User: How does a binder grip a helical surface crowded with charged side chains, mostly acidic, with nonpolar ones scattered among them? My target is the flagellar protein FliT from Clostridium, and the binder is an 89-residue minibinder.

Target: MELKEYLYEYKGLTLDIMERANEDGNIEYLLIEREQILNKIKASNFEQSEFEMFCNELKLVELEKEVNLVIKKEIISSKNKMEKLKKVHSASMKYSAIGYVPSRFNKQM

Starting binder: SDEAMKELEEINEKLARGGLTFEEKLELIEKQVKILKAMPEPPKIFIKKLIKVFERKLAYLEANPSDDPKAIKFVKELKEYIEELKKLQ

In silico complex, binder last:
Amino acid sequence: MELKEYLYEYKGLTLDIMERANEDGNIEYLLIEREQILNKIKASNFEQSEFEMFCNELKLVELEKEVNLVIKKEIISSKNKMEKLKKVHSASMKYSAIGYVPSRFNKQM
Amino acid sequence: SDEAMKELEEINEKLARGGLTFEEKLELIEKQVKILKAMPEPPKIFIKKLIKVFERKLAYLEANPSDDPKAIKFVKELKEYIEELKKLQ
């Protein structure tokens, strides 16, 4: 696969990350796939000057800066959601009418 | 033509920046497919990558199904547009 094709795929994944982050924040699967493309580029030993030329042509540096801000916001939002869920879960367990029954079957999962 | 490619790229950016309803997304996707079908020599690499983008959208929506009639329509029409693009390859 030619370098330009890899970088088009990288750009497509980066645009998808922006969309998912702005809609529901489910971006991990896209980040993994994007990293796999970078690993294939590294393994292919393309010339640095060719890499920089296509990155400039596709405006990937500007896009990368933009998506990194969006990813950072999503990471912060996800931590806040996790904190909120922990508080609700703890409160629910405190007021359970049947008490605490996490594992009563004497079997390991 | 350069004008057609510029418009195709602008649509991709609009879809990525979000804030669109399912209906607005479908209108933009339909416009992309119409532009590509009208080209005398469709850009095969661009089409190949666009198909991958649409297939990722489809895979995500099928893994996260919704009862919203607008989302159901989007999935159905997205499948049709993917098949139309594959015919241009």
């Amino acid at each position: 696969m030619e370098l330009k094709e890899y970088l088009y795929e990288y750009k497509g994944l980066t645009l998808d990350i922006m969309e998912r982050a702005n809609e529901d924040g489910n971006i991990e699967y896209l980040l993994i796939e994007r990293e796999q493309i970078l690993n294939k580029i590294k393994a292919s030993n393309f010339e640095q000057s060719e890499f920089e030329m296509f990155c400039n042509e596709l405006k990937l540096v500007e896009l990368e800066k933009e998506v990194n801000l969006v990813i950072k916001k999503e990471i912060i939002s996800s931590k806040n959601k996790m904190e909120k869920l922990k508080k609700v879960h703890s409160a629910s367990m405190k007021y359970s009418a049947i008490g605490y029954v996490p594992s009563r079957f004497n079997k390991q999962m | 033509s350069d004008e057609a490619m510029k418009e195709l790229e602008e649509i991709n950016e609009k879809l990525a920046r979000g804030g669109l309803t399912f209906e607005e997304k479908l209108e933009l996707i339909e416009k992309q497919v119409k532009i590509l079908k009208a080209m005398p020599e469709p850009p095969k690499i661009f089409i190949k990558k666009l198909i991958k983008v649409f297939e990722r959208k489809l895979a995500y929506l099928e893994a996260n199904p919704s009862d919203d009639p607008k989302a159901i329509k989007f999935v159905k029409e997205l499948k049709e547009y993917i098949e139309e693009l594959k015919k241009l390859q």

Reply: It has to make up for the water it displaces, by pairing charges and fitting nonpolar surfaces together. The complexes discussed here are modeled, so both structures and binding outcomes are predictions rather than measurements. Each round compares a mutation with the reference, the best design so far.

User: What does R56L do to the starting binder?

Reply: Predicted binding is much weaker. Arg56, on binder helix 3, lies against the target's Leu13 and forms a salt bridge with its Asp16. The variant has no reliable placement, but leucine cannot supply that charge pair, which probably explains the loss.

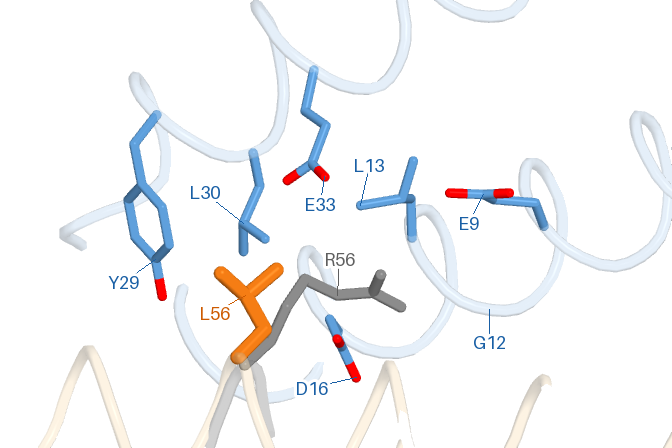
R56L overlaid on the earlier pose near target Leu13 and Asp16, with the old side chain gray, the new one orange and target residues blue. Throughout, dashed lines are the polar contacts of just the one model drawn; some don't hold up in repeat predictions, and the text doesn't count them.

User: How does A16I fare?

Reply: It scores below the reference. Ala16, on binder helix 1, touches target Leu15, and its backbone hydrogen bonds to that of target Glu19. The isoleucine complex is uncertain; backbones this close may leave little room for a larger side chain.

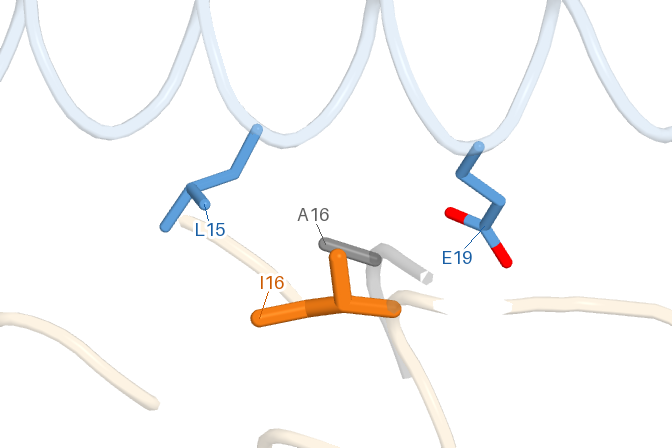
A16I with target Leu15 and Glu19.

User: And I45L?

Reply: Predicted binding is improved, and this becomes the reference. On helix 3, Ile45 meets only Glu5 of the target, whereas leucine also reaches Lys4 and Tyr8. Moving the branch farther from the backbone seems to suit this patch. Elsewhere, binder Tyr60 loses its packing against target Asp24 but keeps their hydrogen bond.

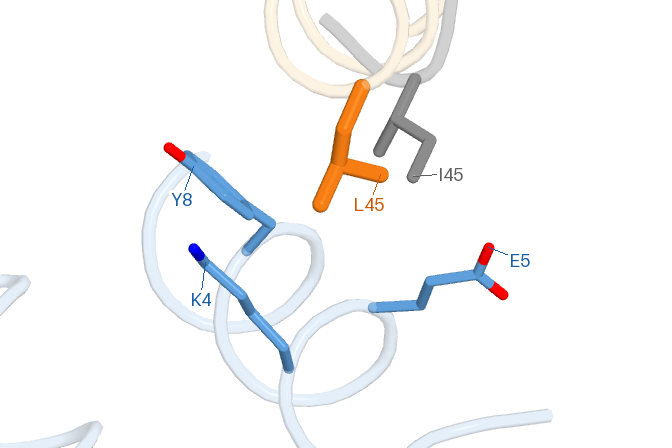
I45L beside target Lys4, Glu5 and Tyr8.

User: What happens with Y60R?

Reply: The predicted effect is strongly negative. Tyr60, on binder helix 3, rests against the target's Arg20, Asn26 and Tyr29 and hydrogen bonds to its Asp24. Arginine yields no dependable model. It can donate hydrogen bonds, but presumably cannot reproduce the ring's fit.

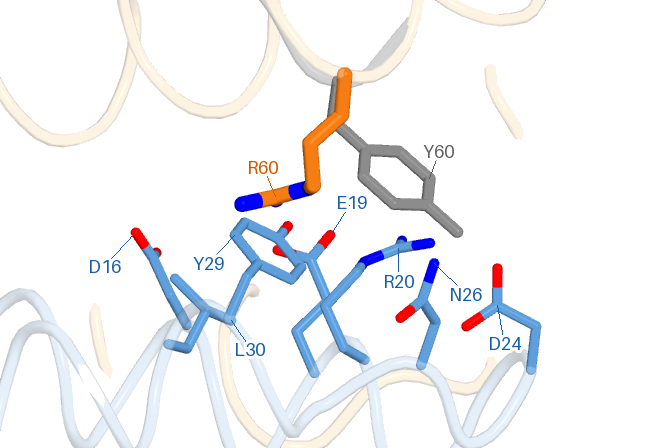
Y60R laid onto the earlier pose near target Arg20, Asp24, Asn26 and Tyr29.

User: What about K52F?

Reply: It is predicted to bind far worse. Lys52, on binder helix 3, forms a salt bridge with target Glu9. The new contacts are unresolved, though a nonpolar ring would likely leave that carboxylate without a partner.

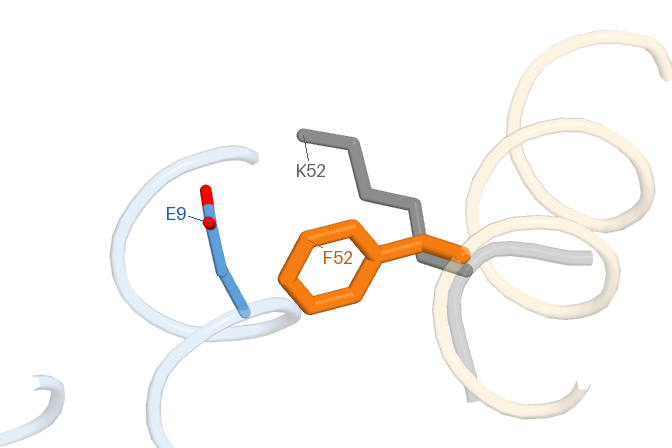
K52F next to target Glu9.

User: How does L45K compare?

Reply: It scores far below the reference, so Leu45 stays. Leucine covers the target's Lys4, Glu5 and Tyr8, while the lysine variant cannot be placed with confidence. A positive charge may be costly to bury here, particularly beside Lys4.

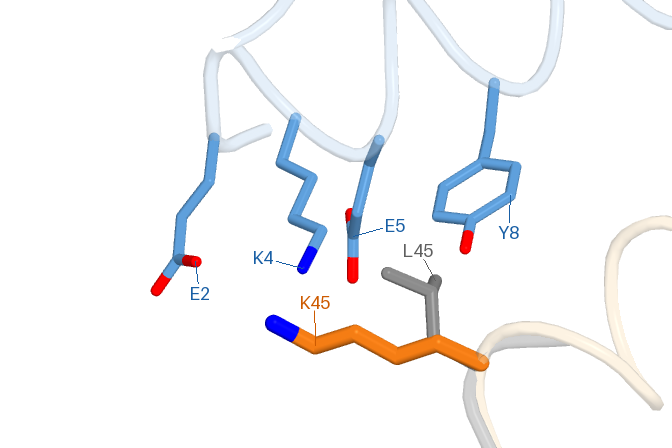
L45K superimposed on the earlier pose, with target Lys4, Glu5 and Tyr8.

User: What is predicted for A16E?

Reply: Predicted binding is greatly reduced. In the current reference, Ala16 nestles against target Leu15 and Met18 and keeps its backbone bond to Glu19. No trustworthy arrangement emerges for glutamate, which plausibly brings both excess bulk and an unwelcome charge near Glu19.

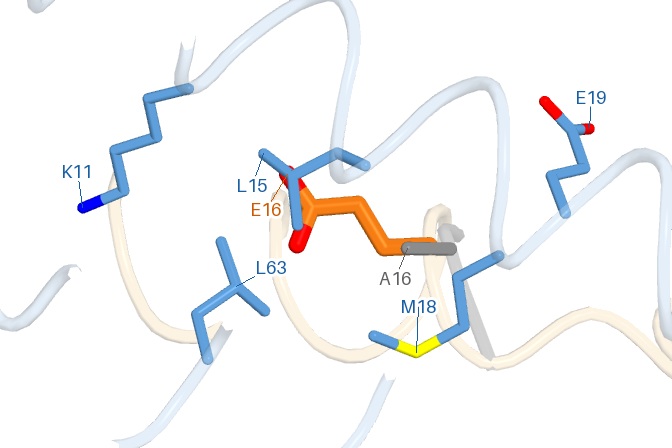
A16E set onto the earlier pose near target Leu15, Met18 and Glu19.

User: And Y60S?

Reply: This variant is predicted to bind much worse. Its position on the target is unclear. Serine keeps a hydroxyl, but is probably too short to reach target Asp24 or cover Arg20, Asn26 and Tyr29 as tyrosine does.

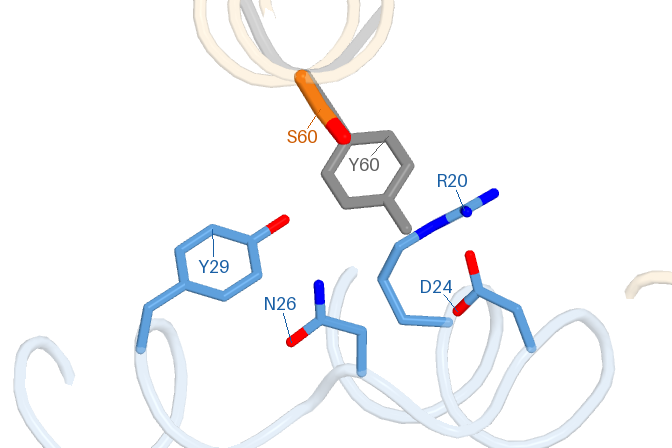
Y60S overlaid on the earlier pose, with target Arg20, Asp24, Asn26 and Tyr29.

User: What does Y60Q give?

Reply: It scores far below the reference, again without a settled complex. Glutamine is longer than serine and can hydrogen bond, yet does not stand in for tyrosine. Together, the replacements suggest that the site favors a broad ring holding a donor toward target Asp24, though they do not separate the ring's contribution from the hydroxyl's.

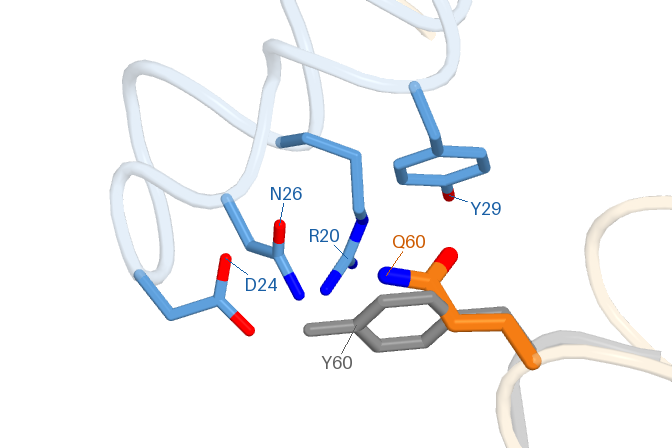
Y60Q laid onto the earlier pose beside target Arg20, Asp24, Asn26 and Tyr29.

User: How about V53H?

Reply: The predicted effect is negative. Val53, on binder helix 3, sits over target Gly12, where the absence of a side chain lets the helices approach closely. Histidine's contacts are uncertain, but its larger, more polar ring may fit that space poorly.

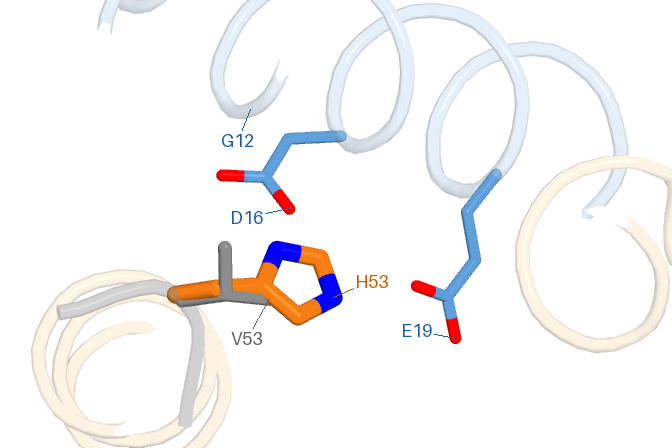
V53H with target Gly12, Asp16 and Glu19.

User: What comes of A16L?

Reply: Predicted binding is much weaker, and the model offers no reliable geometry. Leucine is chemically compatible with alanine's neighbors, target Leu15 and Met18. Since isoleucine, glutamate and leucine all fall short, size is the likeliest shared problem.

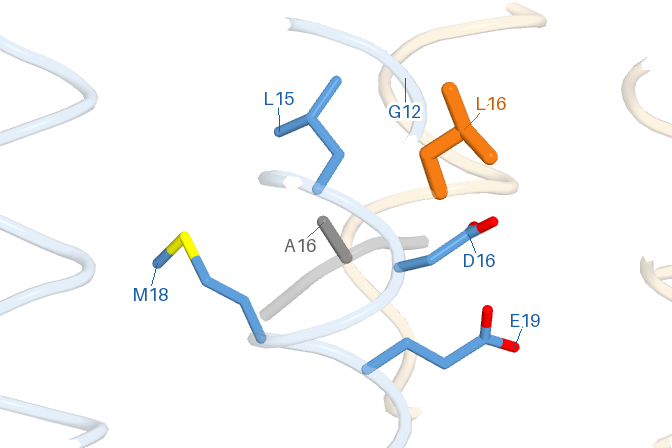
A16L near target Leu15, Met18 and Glu19.

User: And E13L?

Reply: Predicted binding is much stronger, and E13L joins I45L in the reference. Glu13, on binder helix 1, has no consistent target contact, and leucine only grazes target Leu15 and Leu63. Elsewhere, binder Ala16 gains a backbone hydrogen bond to target Asn22, and binder Phe46 settles against target Tyr8. Leucine's light touch hardly explains so large a gain; removing a negative charge near nonpolar residues on an acidic target may contribute.

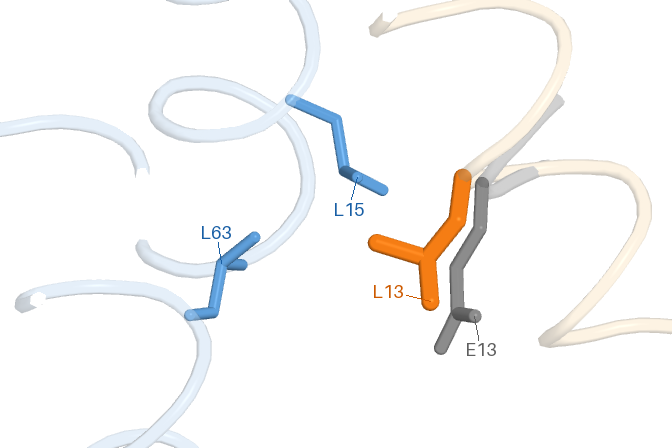
E13L with target Leu15 and Leu63.

User: What does K49M do?

Reply: It scores above the reference and is carried forward. On helix 3, Lys49 by now leans only on target Tyr8, while methionine contacts Tyr8, Lys11 and Gly12. A flexible, uncharged chain probably lies more comfortably along the ring and avoids repulsion from Lys11.

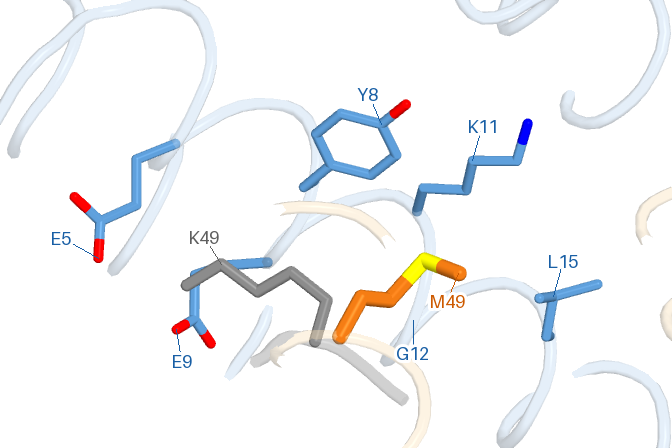
K49M among target Tyr8, Lys11 and Gly12.

User: How does R17N fare?

Reply: Predicted binding is essentially unchanged, so the reference keeps Arg17. This helix 1 residue trades a salt bridge with target Glu66 for a backbone hydrogen bond with target Asn22, while binder Tyr60 gains a hydrogen bond to target Asn26. The changes may offset each other, or the bridge may be worth little.

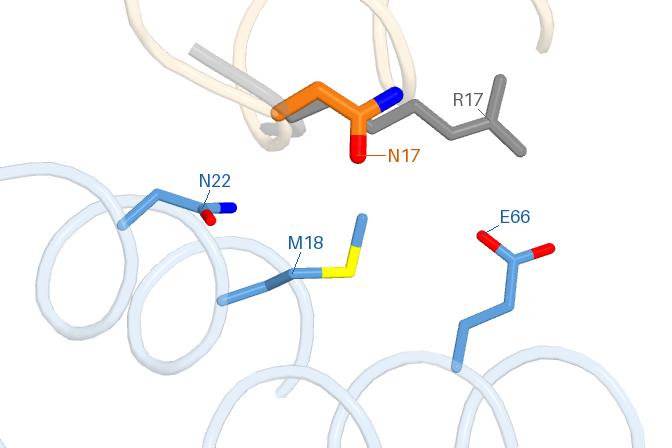
R17N near target Met18, Asn22 and Glu66.

User: What about F46Y?

Reply: The predicted effect is about neutral, and Phe46 stays. Either ring at this helix 3 position rests against target Tyr8, and the added hydroxyl makes no evident new contact.

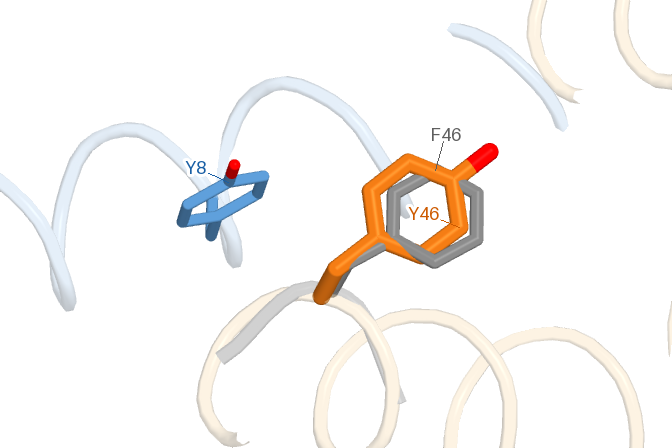
F46Y beside target Tyr8.

User: And L45V?

Reply: It scores roughly level with the reference, which retains Leu45. Valine keeps contact with target Glu5 and Tyr8 but loses Lys4, suggesting that Lys4 is dispensable. Valine branches like isoleucine, so branching alone cannot explain leucine's earlier advantage. Reaching Tyr8 fits better, although the surrounding binder has changed between those rounds.

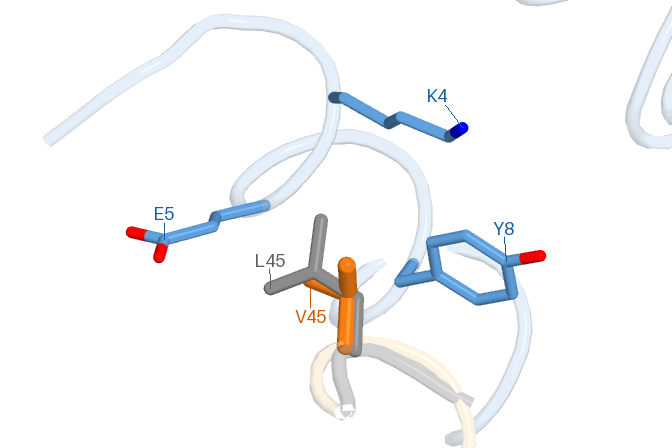
L45V with target Lys4, Glu5 and Tyr8.

User: Which design comes out best overall?

Reply: E13L+I45L+K49M, which is predicted to bind far better than the start and has a confidently modeled interface.

Its sequence: SDEAMKELEEINLKLARGGLTFEEKLELIEKQVKILKAMPEPPKLFIKMLIKVFERKLAYLEANPSDDPKAIKFVKELKEYIEELKKLQ

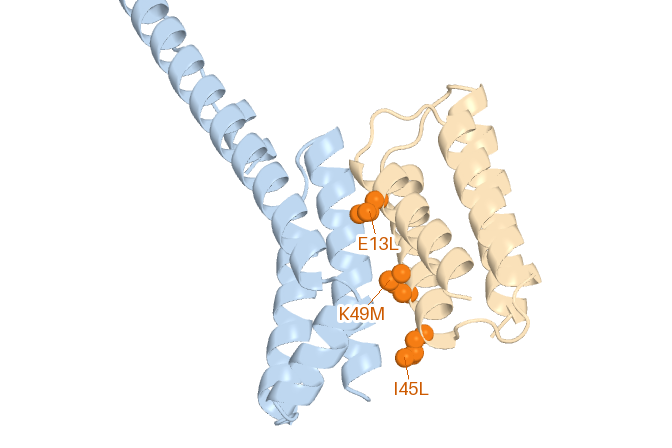
The whole final complex, with the target pale blue, the binder pale orange and the E13L+I45L+K49M side chains as orange spheres.

User: So what does this target want from a binder?

Reply: The predictions favor uncharged side chains around the target's Tyr8, Gly12 and Leu15. On the binder, that means leucine or valine at 45, phenylalanine or tyrosine at 46, methionine at 49 and leucine at 13. Close approaches appear to need compact residues: binder Ala16 against target Leu15 and Met18, and binder Val53 over target Gly12.

They also favor positive partners for the target's acids, especially binder Lys52 for Glu9 and Arg56 for Asp16, along with binder Tyr60, which in the final model lies against target Arg20 and hydrogen bonds to Arg20 and Asp24. Binder Lys25, Lys48, Lys57 and Glu9 form further salt bridges whose worth is untested, while position 17 accepts asparagine in place of arginine.

The changes to avoid, by these predictions, are extra bulk at 16, histidine at 53, glutamate at 13, lysine at 45 or 49, nonpolar replacements for Lys52 or Arg56, and trading Tyr60 for a polar side chain without a ring.